The target is a rhodanese domain protein from Alphaproteobacteria, possibly one domain of a longer chain. The binder is a nanobody, and both chains are numbered sequentially.

Target sequence: MTIKGATTVDADGVVKLIEANANLVILDNRKEGDYAAGHIEGAVRLIDTDITGPDVLAKHIAAKTNPALFYCNGVKCGRAAAAAGKAIEYGYSKVYYYALGMDEWKAKGLPLVGK

Starting nanobody: EVQLQASGGGLVQAGGSLRLSCAASGRTEGLYIMAWFRQAPGKEREFVTAIVLYTGSTSYTDSVKGRFTISRDNAKNTVYLEMNSLKPEDTAVYYCATTSSIRARLPDIGDSGFYWGQGTQVTVSS

Structure prediction before any mutation:
């Protein structure tokens, strides 16, 4: 699944982004219950419908060139695609979309926080 | 909690070899890095080597590069340390440690954020 203007990554790609980018902003676009039950270390919850304008993303992503990663549970969850699409619309240039999301993260045995 | 069992230490002549094992049990889901540290008498604990369990990526302190090899068996929740060309200065208690932090940076993390096993003694005689 792809989004024009975003770089789609899988779990390997997310791991590489975290290793390479100390300033990577990780946005969990899921509902509060999913976030509380487990999320990627360092992720801040920001559901797509709360992104009501550019000011909302500016609070989380300091500069338009700052890398930002968006994820939900999987490809059937449209929230990450919607959130990433808004970031592109607002002029962010390093937008990463983790399409396979938390379902893949868990299946690969990668660590969670927040339980 | 996760439990770590280190084994395989012993007495060996300089130039010899040993193989250490570190087996994880208990809460092993989500472990990300497994590492070896060592502490010689009267010295601070120092980083030796680590492996990222997901990627297989390894790192080594300079003094062991080319002589030590870390490897993993994820099915057994175990890492191994093959130590070759051993020197008297390798004499230490060797500790294995693990973390679930994907943001851990090695060797900059001391014992913070790691779960530690009991050590195994390695003695290299001249």

The site combines helical target residues (A11, D12, V15, K16, I18, E19, K108) with loop residues (A22, I40, E41, G109, L110, P111). All structures and binding effects described here are computed, not measured. Each mutant is built on, and compared with, the current lead, initially the starting nanobody.

## Mutant 1: Y32H

What happens when Y32, in the binder's CDR1, becomes histidine?

Result: Y32H is predicted to impair binding severely. Tyrosine rests against target L110 and P111, whereas histidine only grazes them and V15. Although binder Y54 gains contact with target A11, the smaller, more polar ring probably covers this hydrophobic patch poorly.

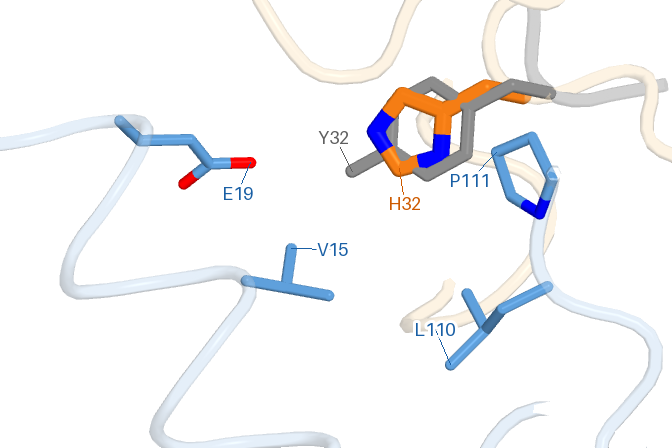
Y32H beside target V15, E19, L110 and P111, with the old side chain gray, the new one orange and target residues blue. In every panel, a dashed line is a polar contact in that particular model; a bond that most other predictions lack is treated as absent in the text.

## Mutant 2: Y32F and S100G

How does phenylalanine at 32 fare, together with glycine at 100 in CDR3?

Result: The pair ranks worse. F32 keeps target L110 and P111 and adds V15, while G100, like serine, merely brushes P111. These contacts do not explain the decline, and either edit could be responsible.

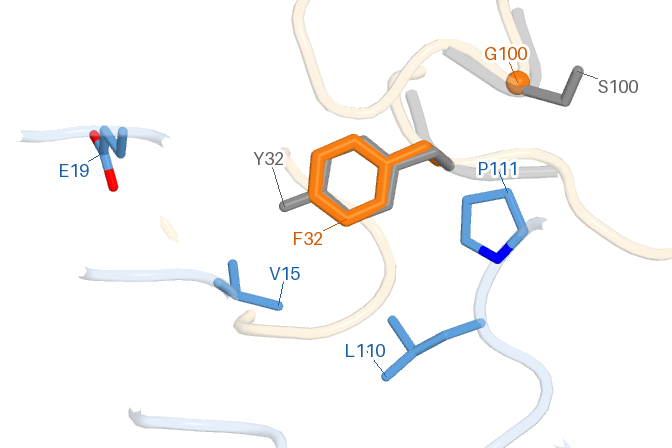
Y32F and S100G with target V15, E19, L110 and P111.

## Mutant 3: Y54F and S101H

What follows from removing the hydroxyl of CDR2's Y54 and placing histidine at 101 in CDR3?

Result: This mutant is expected to be a much weaker binder. F54 retains the packing against target D12, V15, K108 and L110 and adds A11, but cannot hydrogen-bond to D12. H101 loses serine's hydrogen bond to target E41, as does the backbone of binder R103. A new backbone bond between binder G30 and target G109 evidently does not compensate.

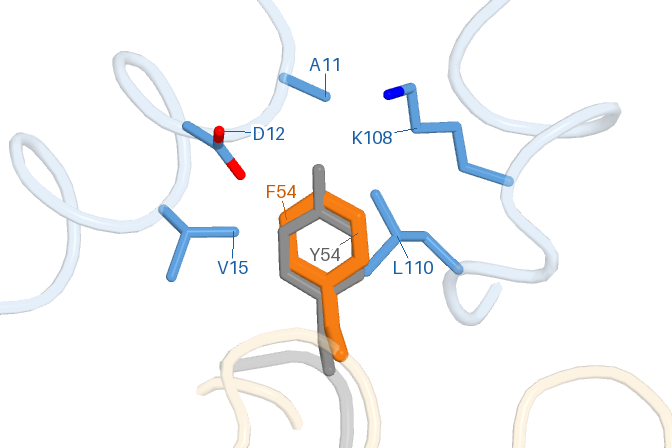
Y54F among target A11, D12, V15, K108 and L110.

## Mutant 4: Y32N and Y54F

And if Y54F is paired with asparagine at 32?

Result: The combination falls far behind in the prediction. It yields no reliable pose, so new contacts cannot be read. Asparagine removes the ring lying against target L110 and P111, a plausible cost, though the edits are not separated here.

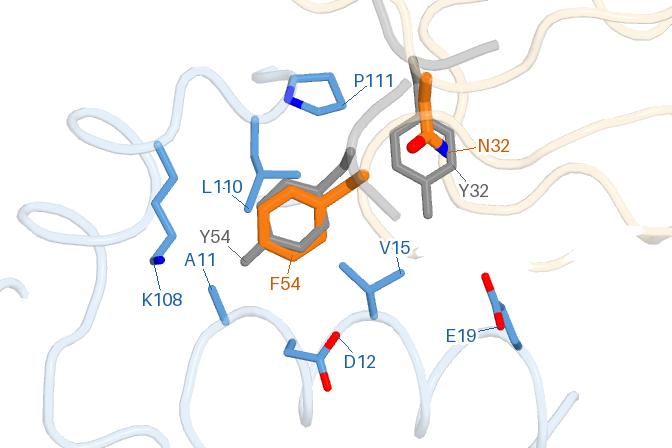
Y54F and Y32N with target A11, D12, V15, E19, K108, L110 and P111.

## Mutant 5: G30Q and Y54R

What do glutamine at 30 in CDR1 and arginine at 54 do?

Result: They are expected to reduce affinity sharply, and the binder's placement becomes uncertain. Arginine might pair with target D12, but it also brings positive charge toward K108 and hydrophobic L110. Glutamine adds bulk where glycine skims target G109, L110 and P111. Either could be disruptive.

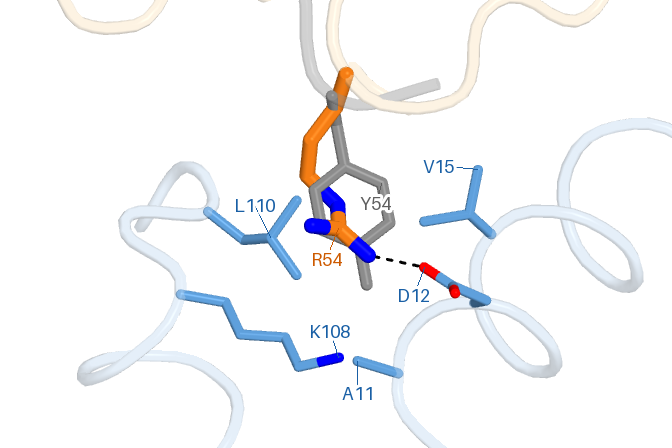
Y54R near target A11, D12, V15, K108 and L110.

## Mutant 6: Y54S

Can serine stand in for tyrosine at 54?

Result: Y54S ranks far worse, with no dependable binding geometry. Serine keeps a hydroxyl but is probably too short to span the surface from target D12 and V15 to K108 and L110.

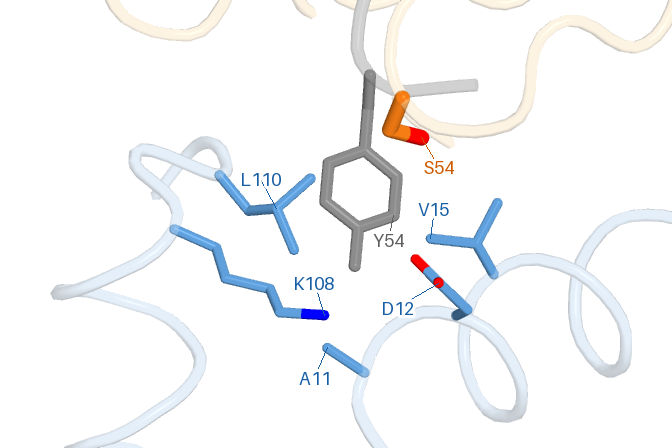
Y54S with target A11, D12, V15, K108 and L110.

## Mutant 7: Y54I

What about isoleucine at the same position?

Result: A large loss of binding is predicted, again without a trustworthy pose. Hydrophobicity alone seems insufficient: a branched side chain lacks the reach and flat face that tyrosine presents to target V15 and L110.

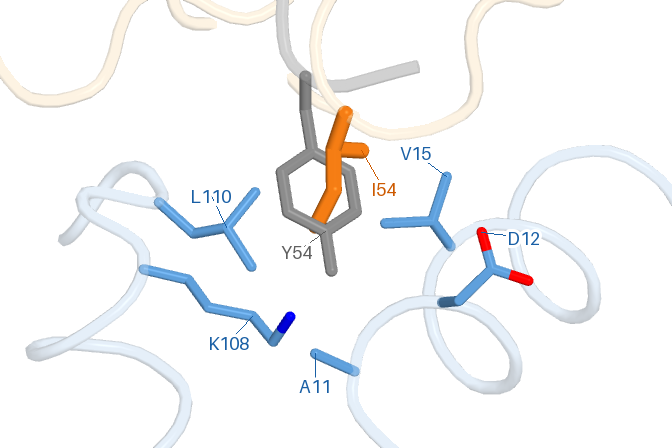
Y54I with target A11, D12, V15, K108 and L110.

## Mutant 8: Y32K and I102Y

How does the binder respond to lysine at 32 and tyrosine at 102 in CDR3?

Result: It comes out far behind in the prediction, its position unresolved. In the current lead, I102 nestles against target I18, E41 and W105, and its backbone hydrogen-bonds to E41. Tyrosine may be too bulky there, or lysine may suit the L110 and P111 patch poorly.

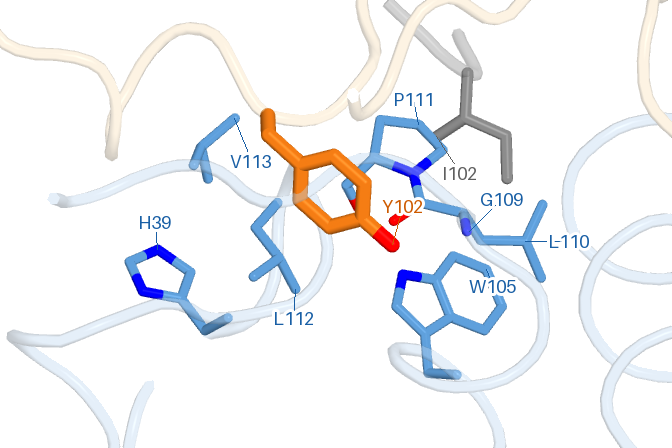
I102Y, laid onto the earlier design's pose, with target H39, W105, G109, L110, P111, L112 and V113.

## Mutant 9: T55I

What changes when T55 in CDR2 becomes isoleucine?

Result: T55I is predicted to improve binding, and it becomes the current lead. Threonine hardly reaches target V15, whereas isoleucine lies against V15 and K16, probably burying more nonpolar surface.

Other binder residues adjust. Y32 trades target L110 for V15 and hydrogen-bonds to E19, while G30 forms a backbone bond with G109. I102 loses target W105, and R103 loses its backbone bond to E41. The benefit may reflect this resettling as well as the direct contact.

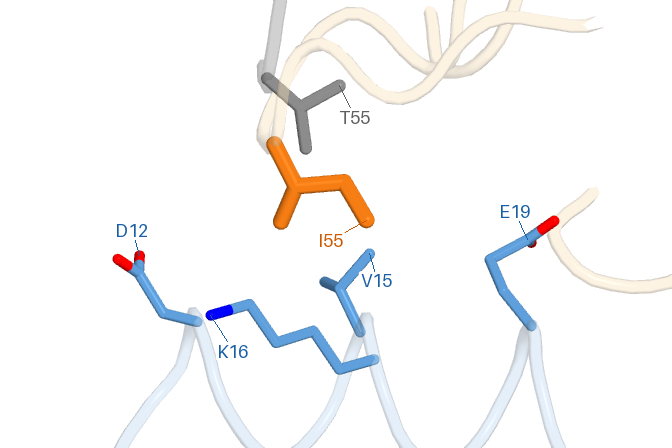
T55I beside target D12, V15, K16 and E19.

## Mutant 10: I55P

What does proline do at 55?

Result: I55P ranks far worse than the current lead. Proline gives up target V15 and K16 and only skims D12. The G30 and Y32 hydrogen bonds vanish, while Y32 returns to target L110 and I102 to W105. Proline's short, rigid ring probably cannot reach the helix as isoleucine does, and may distort CDR2.

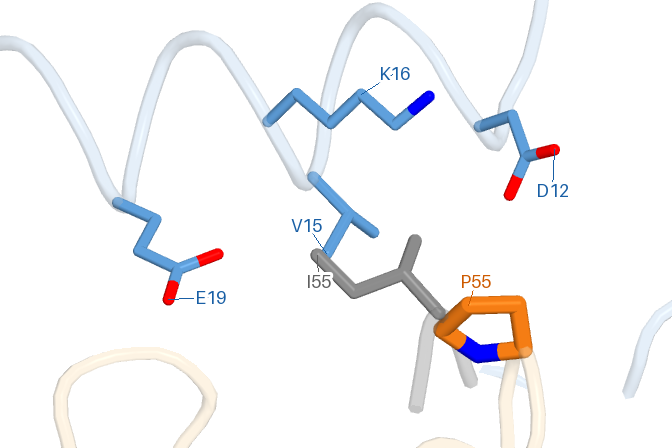
I55P beside target D12, V15, K16 and E19.

## Mutant 11: Y54F and R103K

With I55 in place, what comes of Y54F plus lysine at 103 in CDR3?

Result: The pair is expected to enhance affinity, and both edits join I55 in the current lead. F54 keeps the contacts with target A11, D12, V15, K108 and L110 but forgoes the hydrogen bond to D12. K103, like arginine, lies against target E41.

No new contact explains the gain, and neither edit can be credited alone. The hydroxyl at 54 appears dispensable here, suggesting that mutants 3 and 4 suffer from their other edits or from lacking I55.

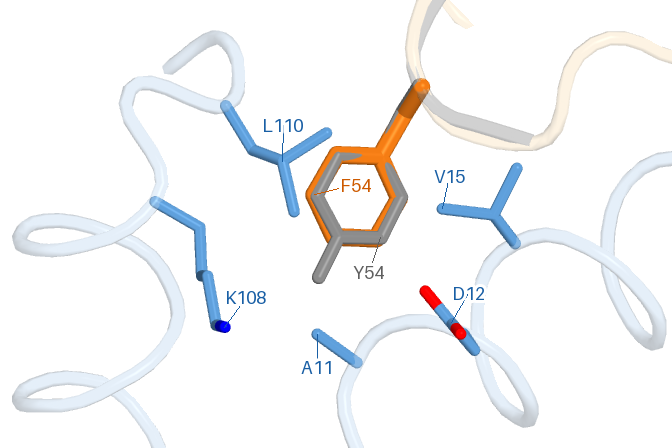
Y54F with target A11, D12, V15, K108 and L110.

## Mutant 12: F54W and I102E

What is the effect of tryptophan at 54 with glutamate at 102?

Result: The prediction is for a much weaker binder, with no credible pose. Tryptophan may overfill phenylalanine's place between target V15 and L110. Glutamate puts negative charge where isoleucine meets hydrophobic I18 and acidic E41 on the target. Their effects cannot be separated.

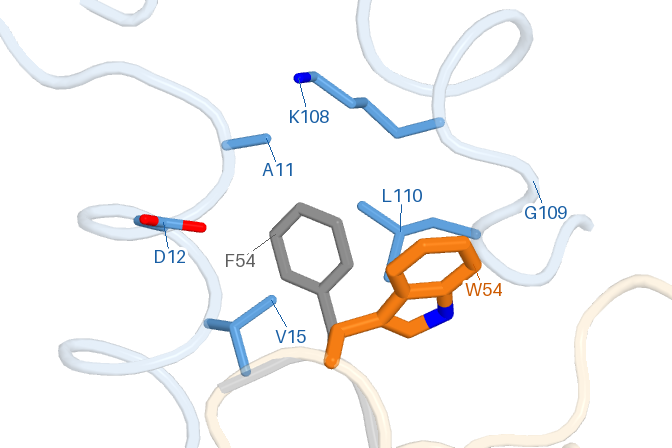
F54W, laid onto the earlier design's pose, with target A11, D12, V15, K108, G109 and L110.

## Mutant 13: I55D and R105Y

How do aspartate at 55 and tyrosine at 105 in CDR3 perform?

Result: Together they are predicted to impair binding greatly. Neither new residue holds a lasting contact. I55's packing against target D12, V15 and K16 disappears, along with binder R105's salt bridge to E19 and hydrogen bond to the I18 backbone. The G30 and Y32 hydrogen bonds also go. Aspartate may be repelled by D12, and tyrosine cannot supply arginine's charge.

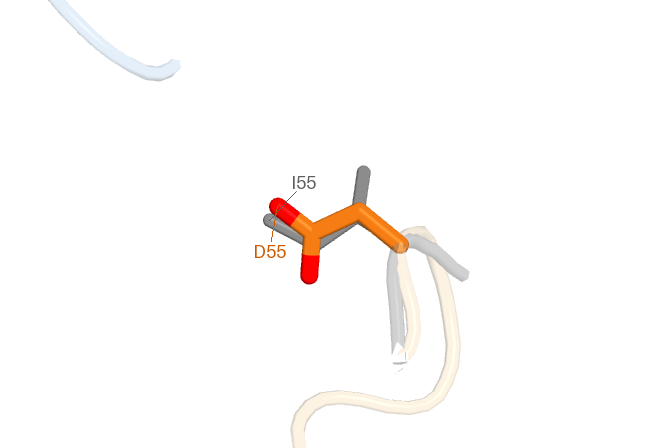
I55D, with the old binder laid onto the new pose and no target residue close enough to draw.

## Mutant 14: E29S and V52T

What about serine at 29 in CDR1 and threonine at 52 in CDR2?

Result: This mutant ranks far worse. S29 loses glutamate's faint contact with target G109, and T52 only grazes E19, against which valine sits snugly. Binder G30 loses its bond to G109, and Y32 its packing against E19 and P111. Small edits may thus unsettle neighboring contacts, though which is responsible is unclear.

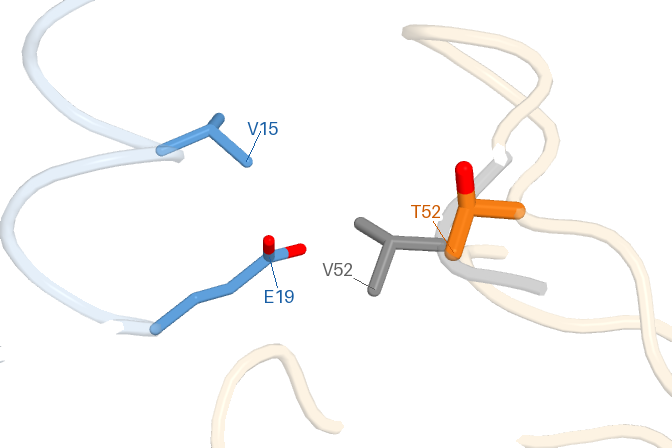
V52T near target V15 and E19.

## Mutant 15: Y32L and F54S

What happens with leucine at 32 and serine at 54?

Result: Affinity is expected to drop steeply, and no reliable pose emerges. Leucine cannot reproduce Y32's hydrogen bond to target E19 and may cover V15 and P111 less well. Serine removes the ring at 54, echoing mutant 6.

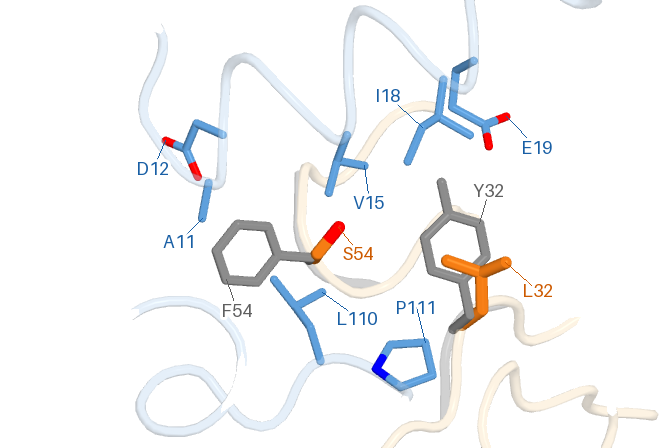
F54S and Y32L, laid onto the earlier design's pose, with target A11, D12, V15, I18, E19, L110 and P111.

## The best design

Mutant 11, carrying Y54F, T55I and R103K, is the best overall. It ranks far better than the starting nanobody, and its interface is predicted with confidence.

Its sequence: EVQLQASGGGLVQAGGSLRLSCAASGRTEGLYIMAWFRQAPGKEREFVTAIVLFIGSTSYTDSVKGRFTISRDNAKNTVYLEMNSLKPEDTAVYYCATTSSIKARLPDIGDSGFYWGQGTQVTVSS

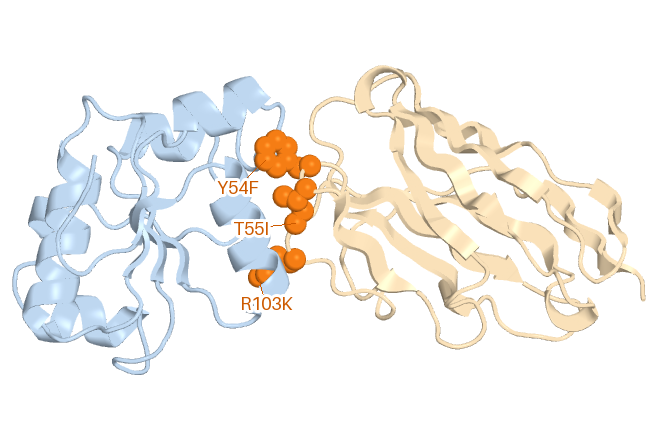
The whole final complex, with the target pale blue, the binder pale orange and side chains that differ from the start as orange spheres.

## What this target wants

The predictions favor hydrophobic cover around target V15: a phenylalanine or tyrosine ring at binder position 54, reaching to K108 and L110, and isoleucine at 55, reaching to K16. Tyrosine is preferred at 32, where it touches V15 and P111 and hydrogen-bonds to E19.

The favored design also keeps binder G30 bonded to the target G109 backbone, V52 against E19 and R105 salt-bridged to E19. Around target E41 it uses a small hydrogen-bonding serine at 101, hydrophobic isoleucine at 102 and lysine at 103. Support for these choices is less direct, since each position is altered only alongside another.

The clearest things to avoid, on these predictions, are histidine at 32, serine or isoleucine at 54, and proline at 55. Acidic residues at 55 or 102 and larger side chains at 101 or 102 also look unfavorable, although they appear only in paired edits.